# Fitting a nanobody to an anti-anti-sigma factor

A serine at the start of a helix, just after a loop aspartate, is the landmark of this binding site. The target is an anti-anti-sigma regulatory factor from Gammaproteobacteria, and the binder is a nanobody (VHH).

Target sequence: MSITVDNIDGAHGGHSPFTISLGERFDFAEVENFRKCYESLINVEGKILVIDFAKTRYIDSSALGMLINAKRYFDSRETSIRLVKTNEQVRKIFAISRFETKFEIS

Starting nanobody: EVQLLESGGGLVQPGGSLRLSCAASGFTLSHYDMSWVRQAPGKGPEWVSGILPAIGLIYYAASVKGRFTISRDNSKNTLYLQMNSLRAEDTAVYYCARAPLPPPDEWGAPRGQGTLVTVSS

All structures here are predicted, and every outcome comes from comparing modelled interfaces, with nothing measured. Numbering runs sequentially along each chain and follows no antibody convention.

The serine is target Ser61, surrounded by binder Asp33 from CDR1 and Leu52 and Ala54 from CDR2. A second target helix carries Gln89, Lys92, Ile93, Ile96 and Ser97, and meets CDR2 and CDR3. Each candidate is built on and compared with the current lead, initially the starting nanobody.

## CDR3 and the CDR2 backbone

Problem: What does W107E, in CDR3, do to the ranking?

Solution: It is predicted to be harmless, and the lead stays. Binder Trp107 rests against target Glu24, Arg25 and Arg57, whereas glutamate finds no lasting partner, and binder Ala54 also loses contact with target Ser62. The tryptophan's contacts appear to contribute little.

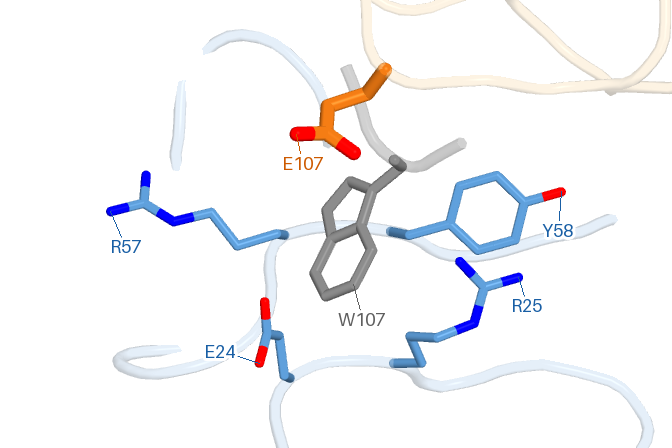
W107E, with the old side chain gray, the new one orange, and target Glu24, Arg25, Arg57 and Tyr58 blue. Throughout, dashed lines are the polar contacts of just the one model drawn; a bond that most other predictions lack is treated as absent in the text.

Problem: How does P53V+G108S, in CDR2 and CDR3, fare?

Solution: It ranks higher and becomes the current lead. Binder Pro53 only grazes target Ser61, while Val53 forms a backbone hydrogen bond to it. Position 108 has no stable contact before or after, and binder Trp107 leaves target Glu24. Replacing proline frees a backbone NH, a plausible source of the gain, but neither substitution is tested alone.

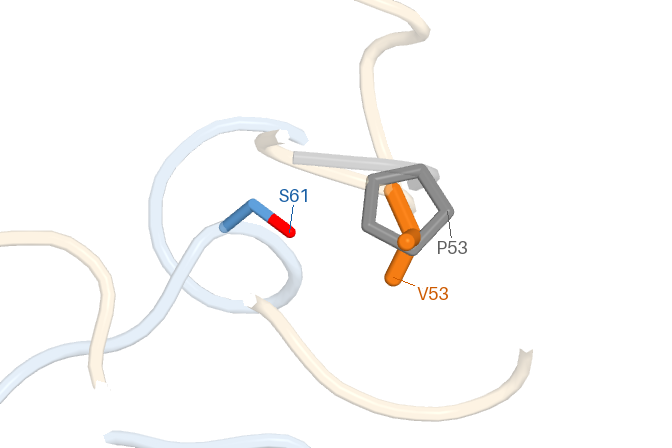
P53V beside target Ser61.

Problem: What follows from P103T in CDR3?

Solution: Computed binding hardly moves, so proline stays. Threonine reaches target Gln89, where proline has no firm contact, while binder framework residue Trp47 loses touch with target Ile96. These changes may cancel, or both may be minor.

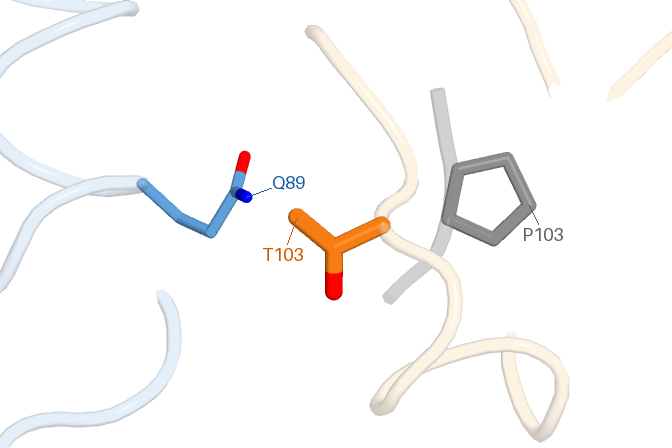
P103T beside target Gln89.

## Around target Asp60 and Ser61

Problem: Where does D33T+W107D, in CDR1 and CDR3, rank?

Solution: Far lower, and it is dropped. In the lead, binder Asp33 hydrogen-bonds to the side chain and backbone of target Ser61, while binder Trp107 merely brushes target Arg57. The candidate cannot be placed reliably on the target. Suspicion falls on position 33, though this pair cannot settle the matter.

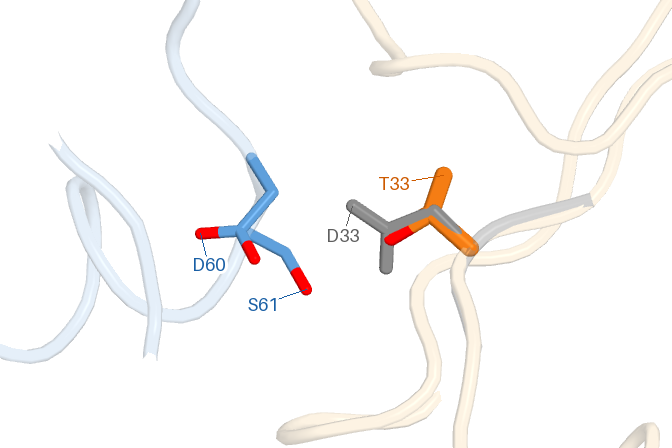
D33T with target Asp60 and Ser61.

Problem: What does D33T do alone?

Solution: It also underperforms badly in silico, with no dependable binding geometry. Binder Asp33 lies near target Asp60, so removing its negative charge might look attractive. Its hydrogen bonds to Ser61 apparently outweigh that repulsion, and threonine's hydroxyl seems a poor replacement for the carboxylate.

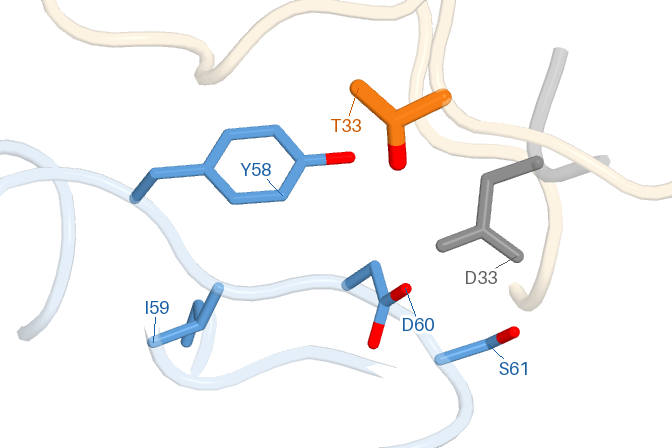
D33T with target Tyr58, Ile59, Asp60 and Ser61.

Problem: How does P100I, in CDR3, compare?

Solution: Computed binding goes up, and this candidate takes the lead. Proline lies against target Tyr58 and Ile93; isoleucine keeps Ile93 and trades Tyr58 for Asp60 and Ser61. Its branched hydrocarbon probably fills the space between the two target helices better, although binder Trp47 loses its contact with target Ile96.

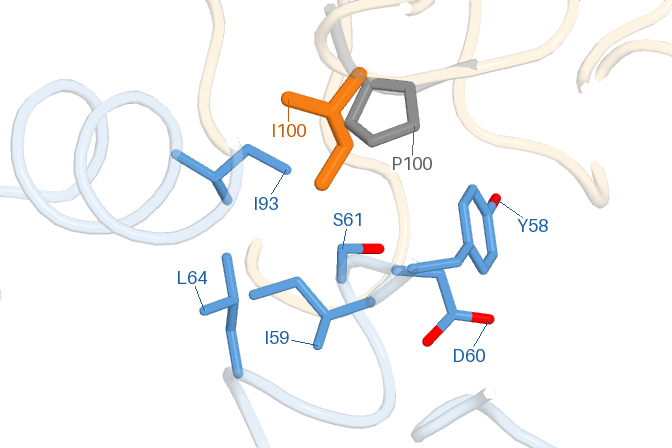
P100I among target Tyr58, Asp60, Ser61 and Ile93.

Problem: What is the effect of L52N in CDR2?

Solution: It is predicted to be very harmful. Binder Leu52 presses against target Ser61, and with asparagine the model finds no convincing complex. The two side chains are similar in size, suggesting that nonpolar packing matters here even beside a polar serine.

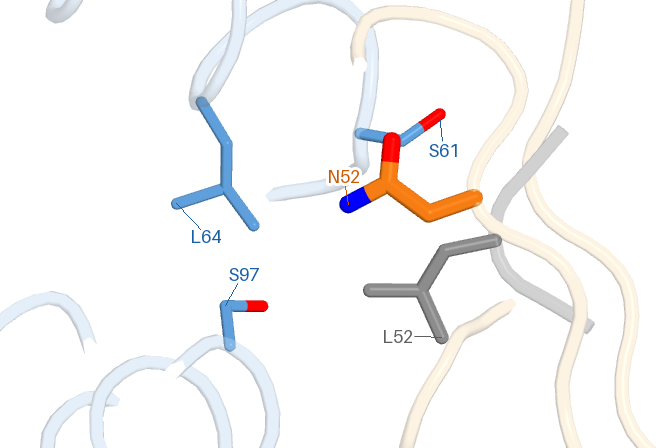
L52N with target Ser61, Leu64 and Ser97.

## Across the two target helices

Problem: How does the design respond to L101F in CDR3?

Solution: It ranks worse, so leucine remains. Binder Leu101 touches target Lys92, Ile93 and Ile96, and its backbone hydrogen-bonds to Gln89. Phenylalanine retains only Lys92 and Ile93, while target Ile96 also exchanges binder Leu57 for Leu52. The bulkier ring may shift the loop enough to break the backbone bond.

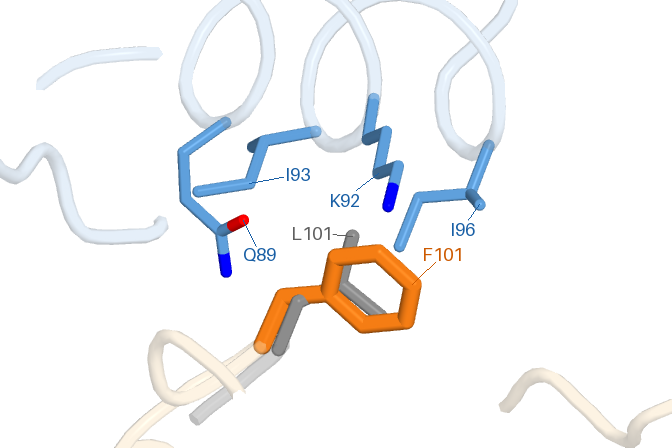
L101F with target Gln89, Lys92, Ile93 and Ile96.

Problem: What happens when D33K reverses a charge in CDR1?

Solution: Computed binding goes down sharply, and no trustworthy arrangement emerges. Lysine could in principle pair with target Asp60, but its side chain cannot accept hydrogen bonds from Ser61. As with threonine, losing the carboxylate is the likely cause.

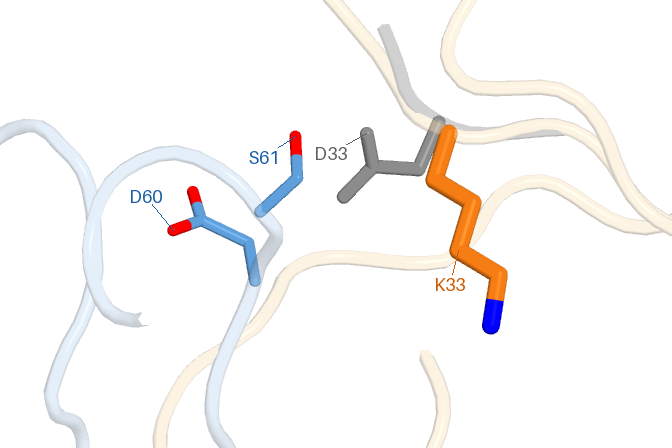
D33K with target Asp60 and Ser61.

Problem: Where does L57M, in CDR2, leave the design?

Solution: About level with the current lead, which is retained. Methionine meets target Ile96 and Ser97 just as leucine does, consistent with an even exchange of nonpolar side chains.

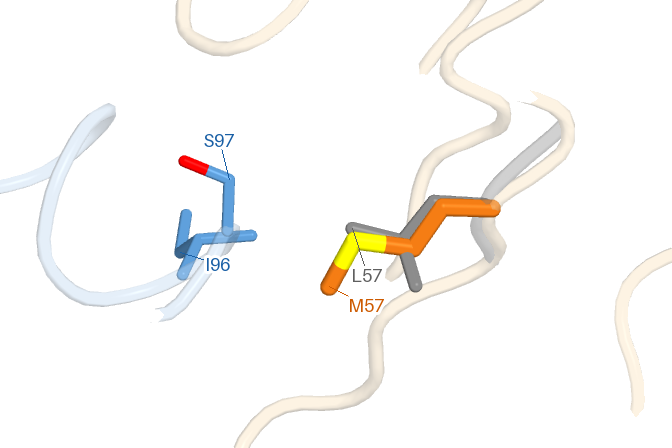
L57M beside target Ile96 and Ser97.

Problem: What comes of I100Y in CDR3?

Solution: The candidate ranks far worse. Binder Ile100 fits against target Asp60, Ser61 and Ile93, whereas the tyrosine version has no reliable placement. A space that accepts proline or isoleucine may be too tight for a long aromatic side chain.

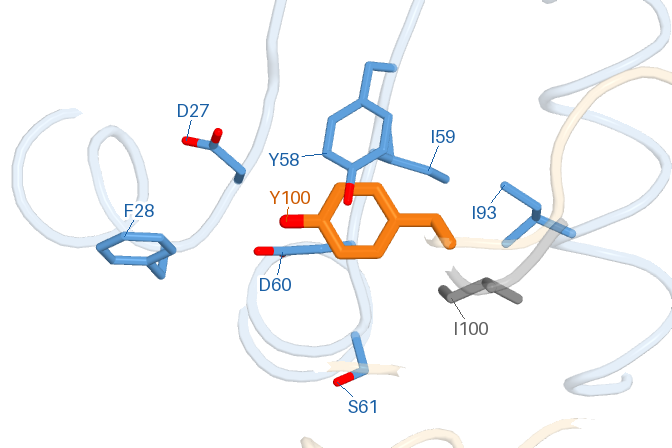
I100Y among target Phe28, Tyr58, Asp60, Ser61 and Ile93.

Problem: How does L57K, in CDR2, perform?

Solution: It outperforms the current lead in silico and replaces it. Lysine gives up leucine's contacts with target Ile96 and Ser97 and forms no persistent ones of its own. Elsewhere, binder Trp47 gains target Ile96, binder Tyr59 gains target Ser97, and binder Lys65 approaches the similarly charged target Arg98. Neighbouring aromatic rings may settle better, but the contacts do not fully explain the gain.

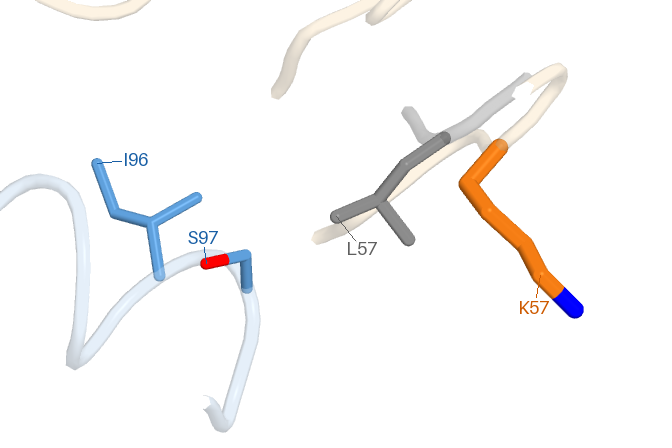
L57K beside target Ile96 and Ser97.

## The face formed by CDR2 and CDR3

Problem: What does L52E do in CDR2?

Solution: It ranks much lower and is discarded. Leucine's packing against target Ser61 gives way to an uncertain complex. Together with asparagine, glutamate suggests that this position tolerates polar groups poorly, perhaps because burying them strips away water without compensation.

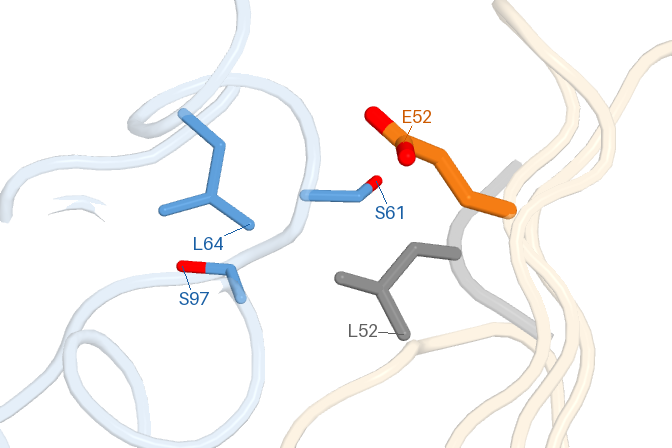
L52E with target Ser61, Leu64 and Ser97.

Problem: How does Y59L+I100V, in CDR2 and CDR3, compare?

Solution: Computed binding falls steeply. Binder Leu59 keeps target Ile96 but loses Ser97. Binder Val100 keeps target Asp60 and Ile93, but loses the Ser61 and Ile96 contacts and the backbone hydrogen bond to Tyr58 that isoleucine makes in the current lead. Binder Leu101 also stops packing against target Gln89. The smaller side chains probably leave gaps, though their effects cannot be separated.

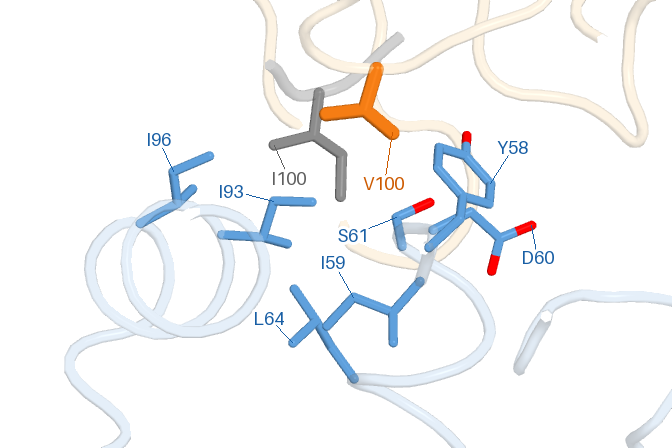
I100V among target Tyr58, Asp60, Ser61, Ile93 and Ile96.

Problem: What is the result of I100H+P103L, both in CDR3?

Solution: The pair is predicted to be severely harmful, leaving no credible bound arrangement. In the lead, binder Ile100 spans both target helices, while Pro103 only skims target Gln89. Histidine's polar ring is the likelier culprit, given the tyrosine result and the tolerance of P103T, but it is not tested alone.

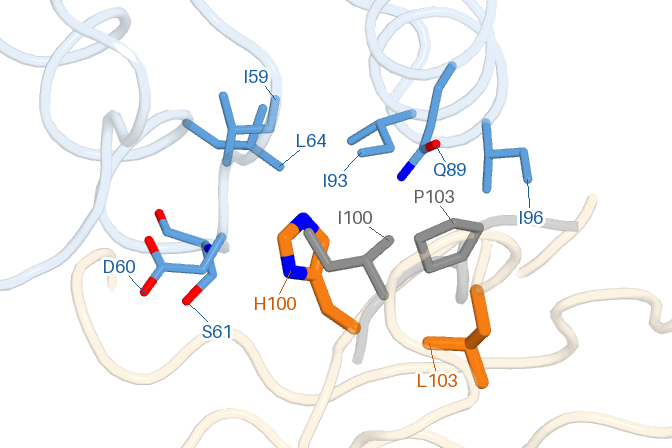
I100H+P103L with target Asp60, Ser61, Gln89, Ile93 and Ile96.

Problem: Where does L52N+V53H, both in CDR2, rank?

Solution: Far below the current lead. Binder Leu52 and Val53 both engage target Ser61, through packing and a backbone hydrogen bond respectively, and their replacement leaves the docking unresolved. L52N alone is very damaging in an earlier lead and could account for this, so the effect of His53 is unknown.

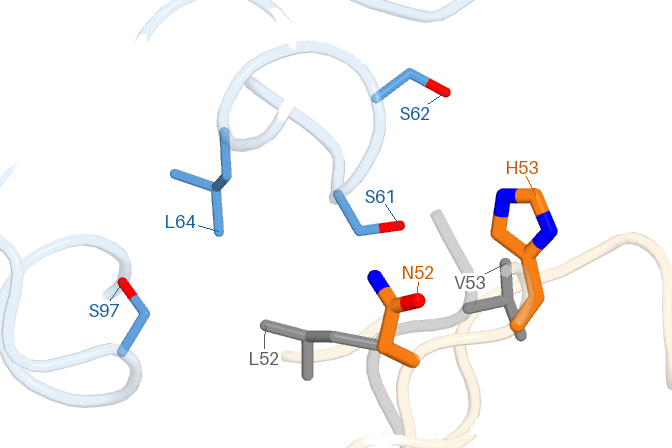
L52N+V53H with target Ser61, Ser62, Leu64 and Ser97.

## The whole interface

The best design carries P53V+L57K+P100I+G108S. It ranks far higher than the start, and its interface is predicted with confidence.

Final nanobody: EVQLLESGGGLVQPGGSLRLSCAASGFTLSHYDMSWVRQAPGKGPEWVSGILVAIGKIYYAASVKGRFTISRDNSKNTLYLQMNSLRAEDTAVYYCARAILPPPDEWSAPRGQGTLVTVSS

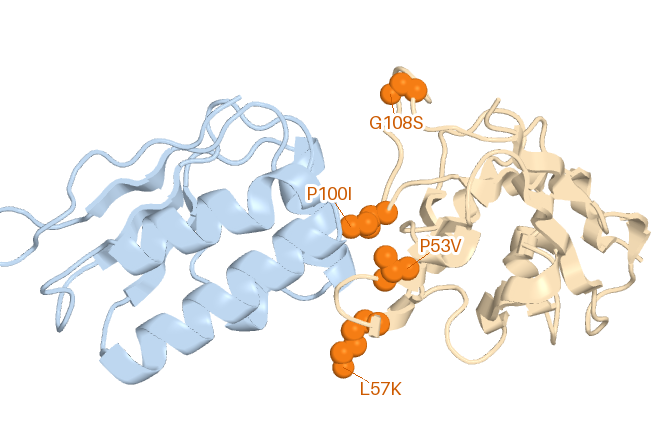
The final complex, with the target pale blue, the binder pale orange, and side chains that differ from the start as orange spheres.

The predictions favor a binder that encloses target Ser61. Binder Asp33 supplies a hydrogen-bonding carboxylate, Leu52 supplies nonpolar packing, and Val53 and Ala54 contribute backbone hydrogen bonds. At binder position 100 they favor isoleucine, a branched aliphatic side chain that reaches both helices.

Along the second target helix, the favored binder keeps Leu101 against target Gln89, Lys92 and Ile93, and lays the rings of its Trp47 and Tyr59 against target Ile96. Lysine is preferred at binder position 57 despite making no lasting contact, while positions 103 and 107 each tolerate the substitution tried there alone.

The predictions argue against threonine or lysine at binder position 33, polar side chains at 52, and aromatic rings at 100 or 101. They also disfavor shrinking positions 59 and 100 together.